Designing an antibody Fv against NSJP_0417

The target is the UPF0235 protein NSJP_0417 from Nitrospira, or possibly one domain of it. Its site is largely helical, with adjoining loops and a little strand, and is rich in arginines.

Target sequence: MTTSLLCDGKDGTVLTIHLQPKSSRTAWVGKRGDALKVRVAAAPVDGEANDALIAFLAGEFDVAARAISIESGFTGRRKRLLIRGVSARQLEARLSRYGWW

Starting heavy and light chains: VH: EVQLVESGGGLVQPKGSLKLSCAASGFTFSDFRMNWVRQAPGKGLEWVARIDYKPFNYATYYADSVKDRFTISRDDSQSMLYLQMNNLKTEDTAMYYCVRPLLIDFSDSSDYSTDYWGQGTLVTVSA VL: DIQMTQSTSSLSASLGDRVTISCRASQDIYFFLNWYQQKPDGTVKVLIYYAKNLASGVPSRFSGSGSGTDYSLTISNLEQEDIATYFCQQQLSFSWTFGGGTKLEIK

Backbone model:
Amino acid sequence: MTTSLLCDGKDGTVLTIHLQPKSSRTAWVGKRGDALKVRVAAAPVDGEANDALIAFLAGEFDVAARAISIESGFTGRRKRLLIRGVSARQLEARLSRYGWW
Amino acid sequence: EVQLVESGGGLVQPKGSLKLSCAASGFTFSDFRMNWVRQAPGKGLEWVARIDYKPFNYATYYADSVKDRFTISRDDSQSMLYLQMNNLKTEDTAMYYCVRPLLIDFSDSSDYSTDYWGQGTLVTVSA
Amino acid sequence: DIQMTQSTSSLSASLGDRVTISCRASQDIYFFLNWYQQKPDGTVKVLIYYAKNLASGVPSRFSGSGSGTDYSLTISNLEQEDIATYFCQQQLSFSWTFGGGTKLEIK
């Protein structure tokens, strides 16, 4: 069973992220298997890196930060985040400008 | 209450310059990307420029019609948005609006589930 | 850029009427479509976001519909205060584009 990097959730879309903390800037790195890789300009403590990731995704998808929650992997680098209010097809359309799929 | 108040418009000759300002209040300005939108007399709405915020390194974007002539900037400590307009042309004559875009949120009473537009400031470019 | 077309530039209707304003995108915009009202005094506000969601403080007589490239704004039970110009706008890209507008007049 493979995990989709974008799949429909209860009230939105679940996105699978591989997080790289302690970078010089926050940015997309690219597709990495069944996940999208994001680097964040935050210390490697989980709270700061998680907050930086949520702020980045909120801005990328035009949602309020409180519409994003970590569903699994709170202390790990591989995370599943629920992004409420948008469908998987809407997120794919928004991300298509990066040419990853 | 969210408020956006534009200023700095006026009459200017072609090739002249103006700097528009937008004073923001009632929200955490540094958490939002901001836009300028304009409307020429009797015409429709045209997006002009966008400036992002800290998570996106304050990146700037411009409509082709104004690129290399206009510069969008912000001062988060004063909650101010700016538009420096150089080498103005008669087609730049318009009402200029400061816009905070909506964000998706789940609360019906959320000030995120709507956008905010200022009242506009008029720029007239004529010989 | 994504072109937005409102084929009807002006529209006349009577109080109490049901009015529909159409908008077409040059490509699929995946419900990233907003409707704006511009009153005669120039004030602009969003009425509908993401094709069908009613913005905060907007009367329920406004509604949005459509998908793909074709979207509509419907005003039921038209009131005097609804005299305005209505613009659609795509938000799929951060380079926003607007339709040309539909001016609504009351007979």

Every structure and binding effect here is computed, not measured. Numbering runs sequentially along each chain, not by an antibody scheme. Each design modifies the incumbent, the best so far, and is compared with it.

1. Problem: Does heavy Tyr53→His + heavy Ile104→Trp disrupt association with the target? Solution: No, predicted association is about the same, and the incumbent stays. In CDR-H2, His53 gives up only marginal contacts. In CDR-H3, Trp104 trades packing on target Gly85 for Asp62 but keeps the backbone hydrogen bonds to target Asp62 and Ala64, which need no particular side chain.

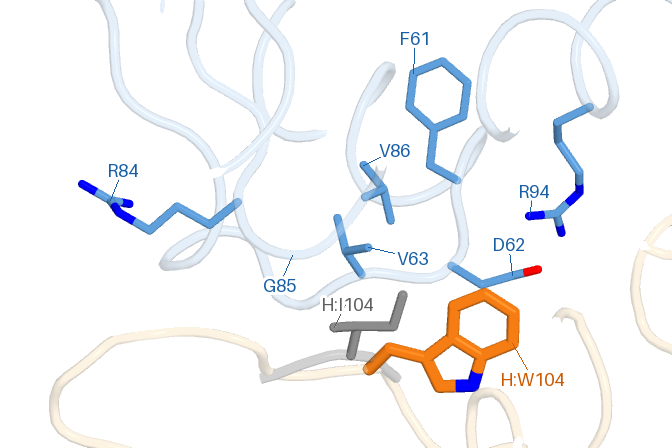
Heavy Ile104→Trp near target Asp62, Val63 and Gly85, with the old side chain gray, the new one orange and target residues blue. Dashes in these pictures mark polar contacts in a single prediction; a bond that most other predictions lack is treated as absent in the text.

2. Problem: Does heavy Pro55→Ala + heavy Ser110→Gly + light Phe32→Gly improve complementarity? Solution: No, predicted binding worsens sharply, leaving no reliable model of the complex. Glycine removes both the Ser110 hydroxyl that bonds to target Arg66 and the CDR-L1 ring lying against target Gln90 and Arg94. Either loss could matter.

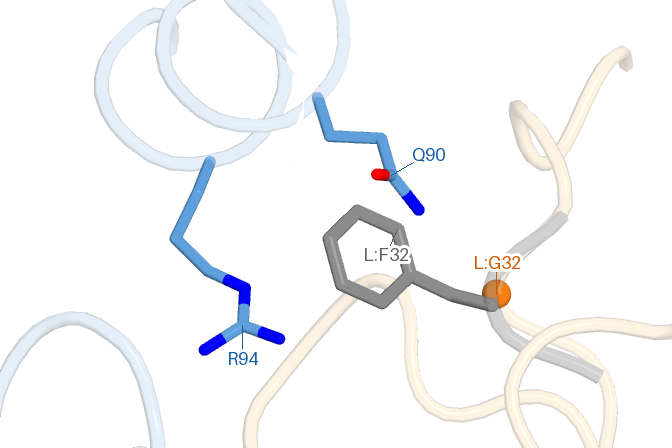
Light Phe32→Gly, overlaid on the incumbent's pose, with target Gln90 and Arg94.

3. Problem: Does light Tyr30→Phe + light Leu92→Glu render the binder less effective? Solution: Yes, it is predicted to be less effective. Position 30 loses its backbone hydrogen bond to target Gln90. In CDR-L3, Glu92 gives up leucine's packing on target Ala93, and its backbone bond shifts from target Arg94 to Arg97. A charge probably suits that small nonpolar patch poorly.

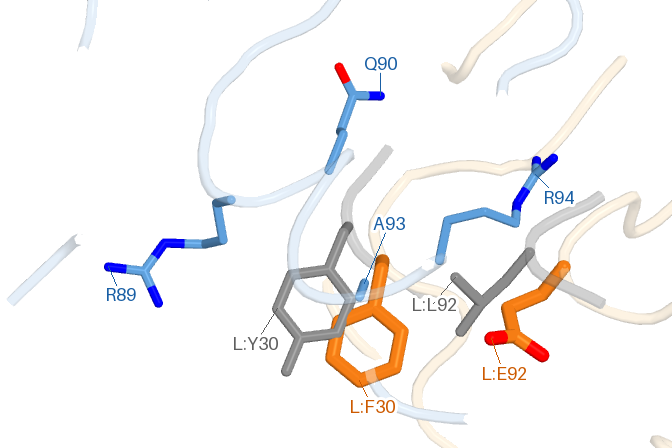
Light Tyr30→Phe + light Leu92→Glu beside target Gln90, Ala93 and Arg94.

4. Problem: Does the binder bind better with heavy Pro55→Lys + heavy Tyr112→Trp? Solution: No, far worse by prediction, with no dependable placement. In the incumbent, Pro55 grazes the target and Tyr112 rests on target Ala64 and Arg66. The larger replacements may crowd these spots.

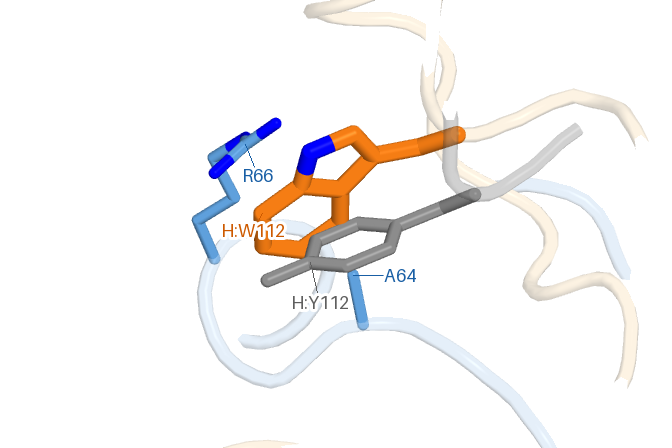
Heavy Tyr112→Trp with target Ala64 and Arg66.

5. Problem: Is heavy Tyr53→Leu + heavy Asp105→Ser + light Phe32→Gly better than the incumbent, worse, or the same? Solution: Much worse, as modelled, and its position on the target is uncertain. Serine cannot replace the Asp105 salt bridge to target Arg66, and the light Phe32 ring is again missing, so the blame cannot be apportioned.

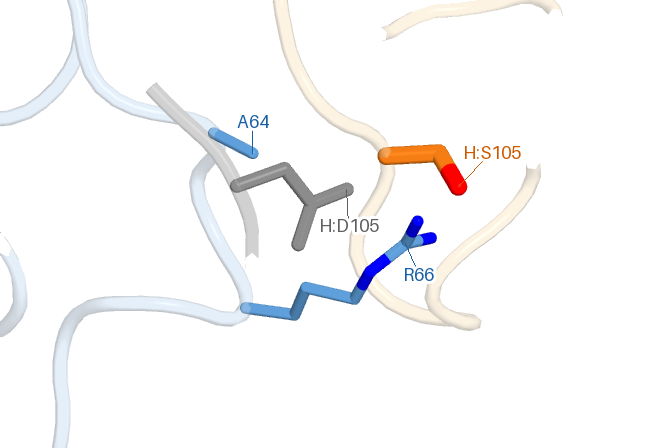
Heavy Asp105→Ser, overlaid on the incumbent's pose, with target Ala64 and Arg66.

6. Problem: What verdict would you give light Phe32→Ala + light Phe94→Leu? Solution: Strongly unfavourable; predicted binding falls steeply and no convincing complex forms. Both rings lie against target arginines, Phe32 on Arg94 and Phe94 on Arg97. Flat aromatic faces suit arginine, which may explain why aliphatic replacements fare badly.

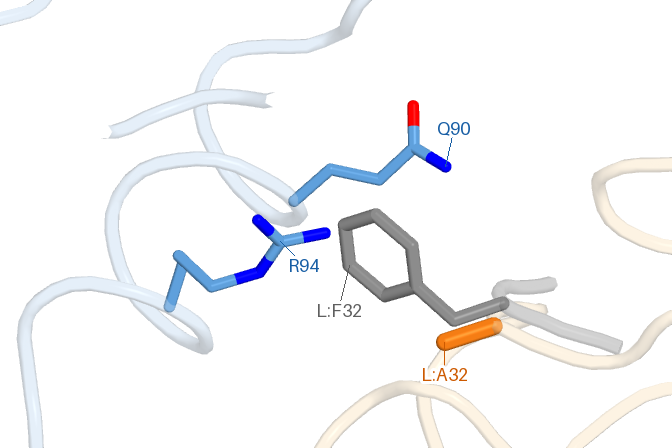
Light Phe32→Ala, overlaid on the incumbent's pose, with target Gln90 and Arg94.

7. Problem: Does heavy Asp111→Tyr + light Phe31→Leu disrupt association? Solution: No, predicted association is promoted, and this design becomes the incumbent. Position 111 makes no lasting contact either way, and position 31 still only brushes target Gln90, so direct contacts do not explain the gain. Nearby, heavy Ser107 takes over from Ser110 in bonding to target Arg66, and light Tyr30 reaches target Arg89.

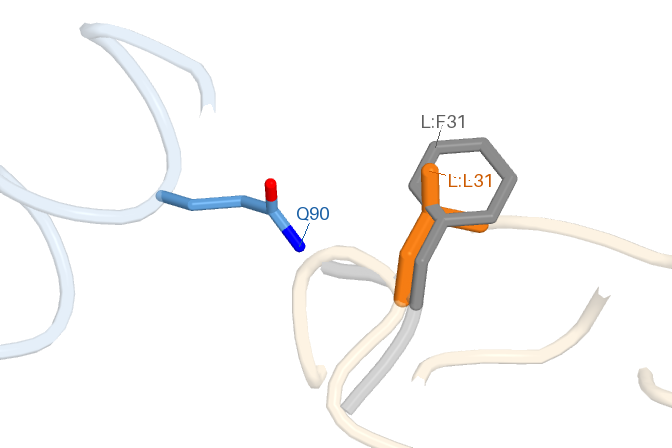
Light Phe31→Leu beside target Gln90.

8. Problem: Does heavy Ile104→Tyr + light Tyr50→Phe improve complementarity? Solution: Yes, predicted binding improves, and both substitutions are carried forward. Tyr104 keeps the backbone bonds and the packing on target Val63 and Gly85, while extending to target Ala67 and Arg84. In CDR-L2, position 50 rests on target Val86 as before. Tyrosine's longer reach is the likelier contributor, though it is not tested alone.

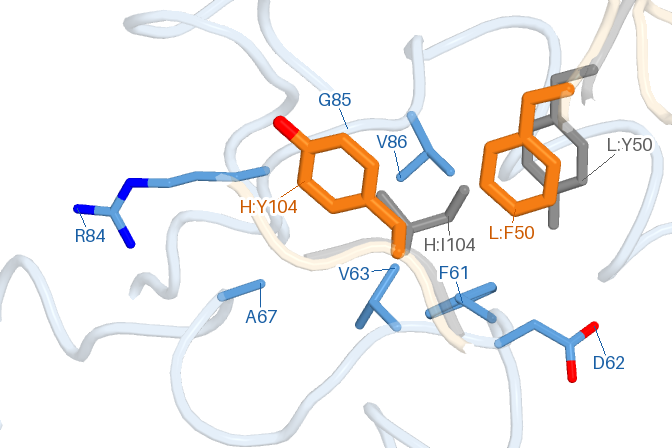
Heavy Ile104→Tyr + light Tyr50→Phe among target Val63, Ala67, Arg84, Gly85 and Val86.

9. Problem: Does heavy Arg33→Asn + light Leu31→Val + light Phe32→Tyr render the binder less effective? Solution: Yes, less effective in the prediction. In CDR-H1, short, neutral Asn33 loses the salt bridge to target Asp62 and the hydrogen bond to the Gly59 backbone, although heavy Arg50 picks up both. Val31 packs on target Gln90, and Tyr32 bonds to that residue's backbone but leaves target Arg94. The new contacts apparently fail to compensate.

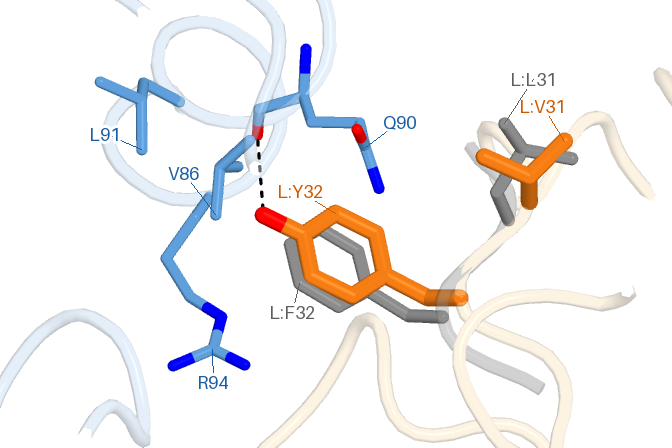
Light Leu31→Val + light Phe32→Tyr near target Gln90 and Arg94.

10. Problem: Does the binder bind better with heavy Tyr104→Glu + heavy Ser107→Asn? Solution: No, it is expected to bind far worse, and cannot be placed with confidence. Glutamate replaces a ring that covers target Val63 and Ala67, and brings negative charge near target Asp62. Asparagine may also disturb the hydrogen bond to target Arg66.

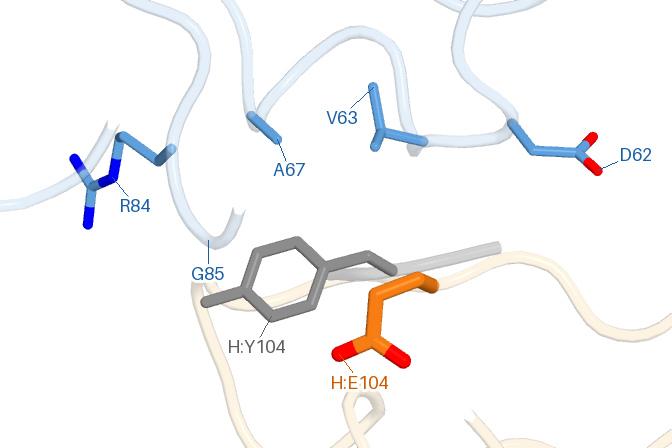
Heavy Tyr104→Glu with target Asp62, Val63, Ala67 and Arg84.

11. Problem: Is heavy Tyr104→Lys + light Leu31→Val better than the incumbent, worse, or the same? Solution: Worse, by computation. Lys104 preserves the backbone bonds but loses target Ala67 and Arg84, whose positive charge may repel it. Val31 scarcely meets target Gln90, and light Phe50 slips off target Val86.

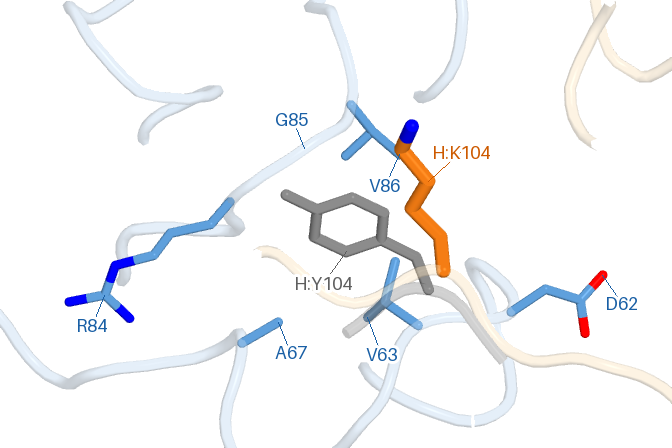
Heavy Tyr104→Lys with target Val63, Ala67, Arg84 and Gly85.

12. Problem: What verdict would you give heavy Phe56→Ala + heavy Tyr104→Phe? Solution: Unfavourable; predicted binding goes down. Ala56 abandons the target helix at Phe56, Gly59 and Glu60, although heavy Tyr53 gains backbone partners there. Phe104 no longer reaches target Ala67, Arg84 or Gly85, suggesting that tyrosine offers more than a ring.

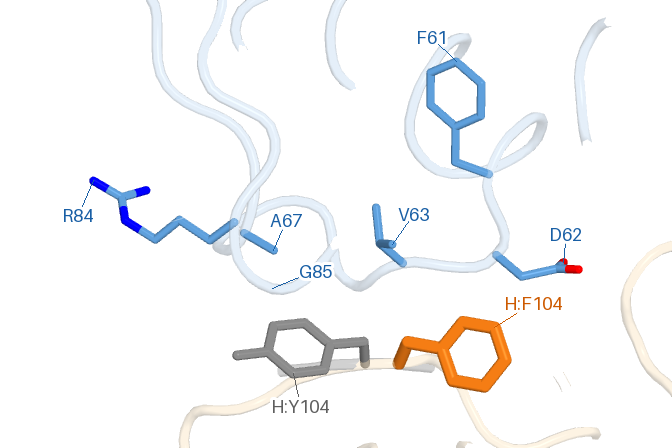
Heavy Tyr104→Phe with target Asp62, Val63, Ala67, Arg84 and Gly85.

13. Problem: Does heavy Asp105→Tyr + heavy Ser107→Trp disrupt association? Solution: Yes, modelled association is weakened. Tyr105 adds packing on target Ala67 and Trp107 on target Arg84, but heavy Tyr104 loses both. The salt bridge and hydrogen bond to target Arg66 also disappear, so bulk seems a poor exchange for polar partners.

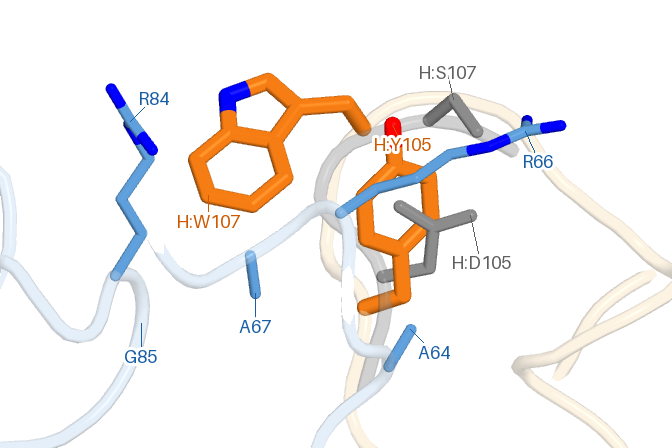
Heavy Asp105→Tyr + heavy Ser107→Trp near target Arg66, Ala67 and Arg84.

14. Problem: Does heavy Ser107→Gln + heavy Tyr112→Phe + light Phe32→Ile improve complementarity? Solution: No, predicted binding worsens. Gln107 loses the hydrogen bond to target Arg66, and Phe112 comes away from target Ala64 and Arg66. Ile32 still covers target Gln90 and Arg94, but neighbouring light-chain contacts fall away, including the Leu92 backbone bond to Arg94.

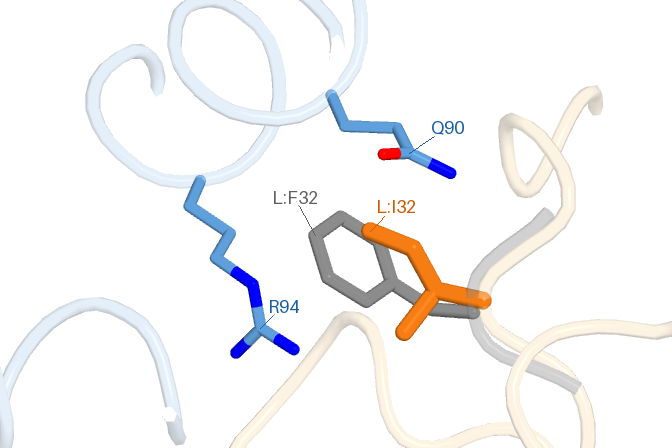
Light Phe32→Ile against target Gln90 and Arg94.

15. Problem: Does heavy Ser109→Tyr + light Tyr30→Asp render the binder less effective? Solution: Yes, far less effective, as computed. Position 109 stays peripheral to target Arg66. Asp30 gains a salt bridge to target Arg89 but loses the ring's packing there and the backbone bond to target Gln90. Heavy Tyr104 also leaves target Ala67 and Arg84. One exposed charge pair may be worth less than the fit it displaces.

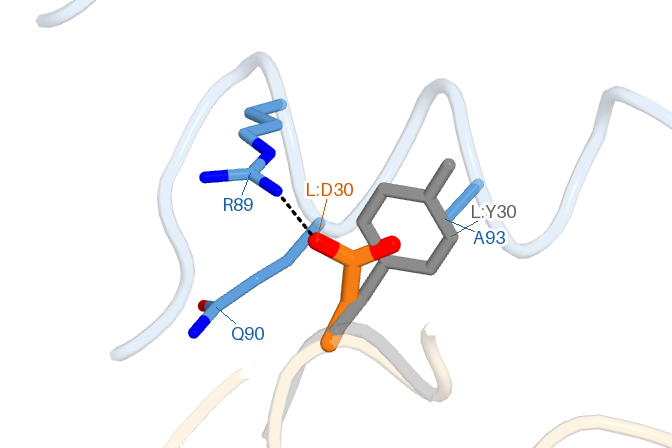
Light Tyr30→Asp beside target Arg89, Gln90 and Ala93.

16. Problem: Does the binder bind better with heavy Pro55→Val + heavy Phe56→Arg + light Phe50→Trp? Solution: Yes, better by prediction, and this design becomes the incumbent. Val55 turns glancing contact into packing on target Thr26, Ala52 and Ala55. Arg56 keeps the old ring's contacts, adding a salt bridge to target Glu60 and a hydrogen bond to the target Phe56 backbone. Trp50 spans target Val86 and Asp62. Each plausibly helps, but none is isolated.

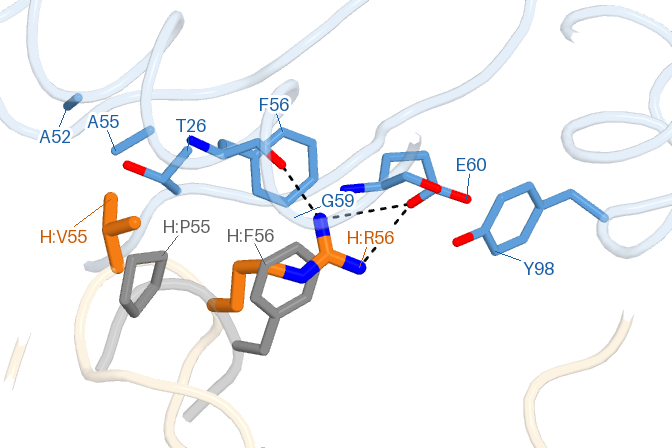
Heavy Pro55→Val + heavy Phe56→Arg among target Thr26, Ala52, Ala55, Phe56 and Glu60.

Design 16 is the overall best, with a confidently modelled interface and predicted binding far better than at the start. It carries heavy Pro55→Val + Phe56→Arg + Ile104→Tyr + Asp111→Tyr and light Phe31→Leu + Tyr50→Trp.

Final sequences: VH: EVQLVESGGGLVQPKGSLKLSCAASGFTFSDFRMNWVRQAPGKGLEWVARIDYKVRNYATYYADSVKDRFTISRDDSQSMLYLQMNNLKTEDTAMYYCVRPLLYDFSDSSYYSTDYWGQGTLVTVSA VL: DIQMTQSTSSLSASLGDRVTISCRASQDIYLFLNWYQQKPDGTVKVLIYWAKNLASGVPSRFSGSGSGTDYSLTISNLEQEDIATYFCQQQLSFSWTFGGGTKLEIK

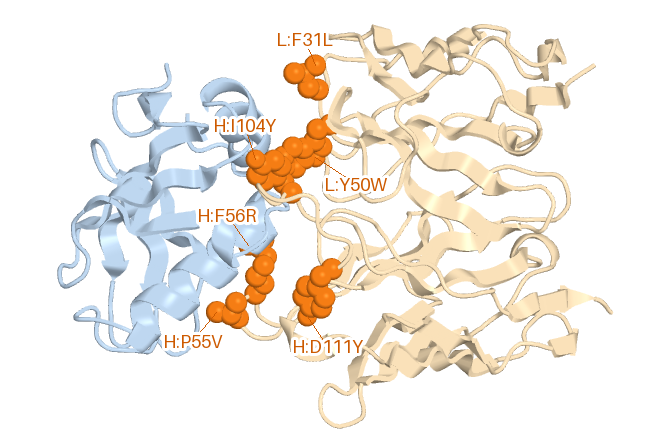
The final complex, with the target pale blue, the binder pale orange and side chains that differ from the start as orange spheres.

What does this target want? Since substitutions come in groups, preferences at single positions are inferences. On the heavy chain, the predictions favour backbone pairing between position 104 and target Asp62 and Ala64, with tyrosine reaching on to target Arg84. They favour Asp105, a small hydroxyl at 107 and Tyr112 around target Arg66, arginines at 33 and 56 facing target Asp62 and Glu60, and a compact nonpolar residue at 55.

On the light chain, they favour Tyr30, Phe32, Leu92 and Phe94 along the target helix from Arg89 to Arg97, and a large ring at 50 over target Val86. They argue against shrinking light Phe32, trading the polar partners of target Arg66 for bulk, and placing charges at heavy 55 or 104 or at light 30 or 92.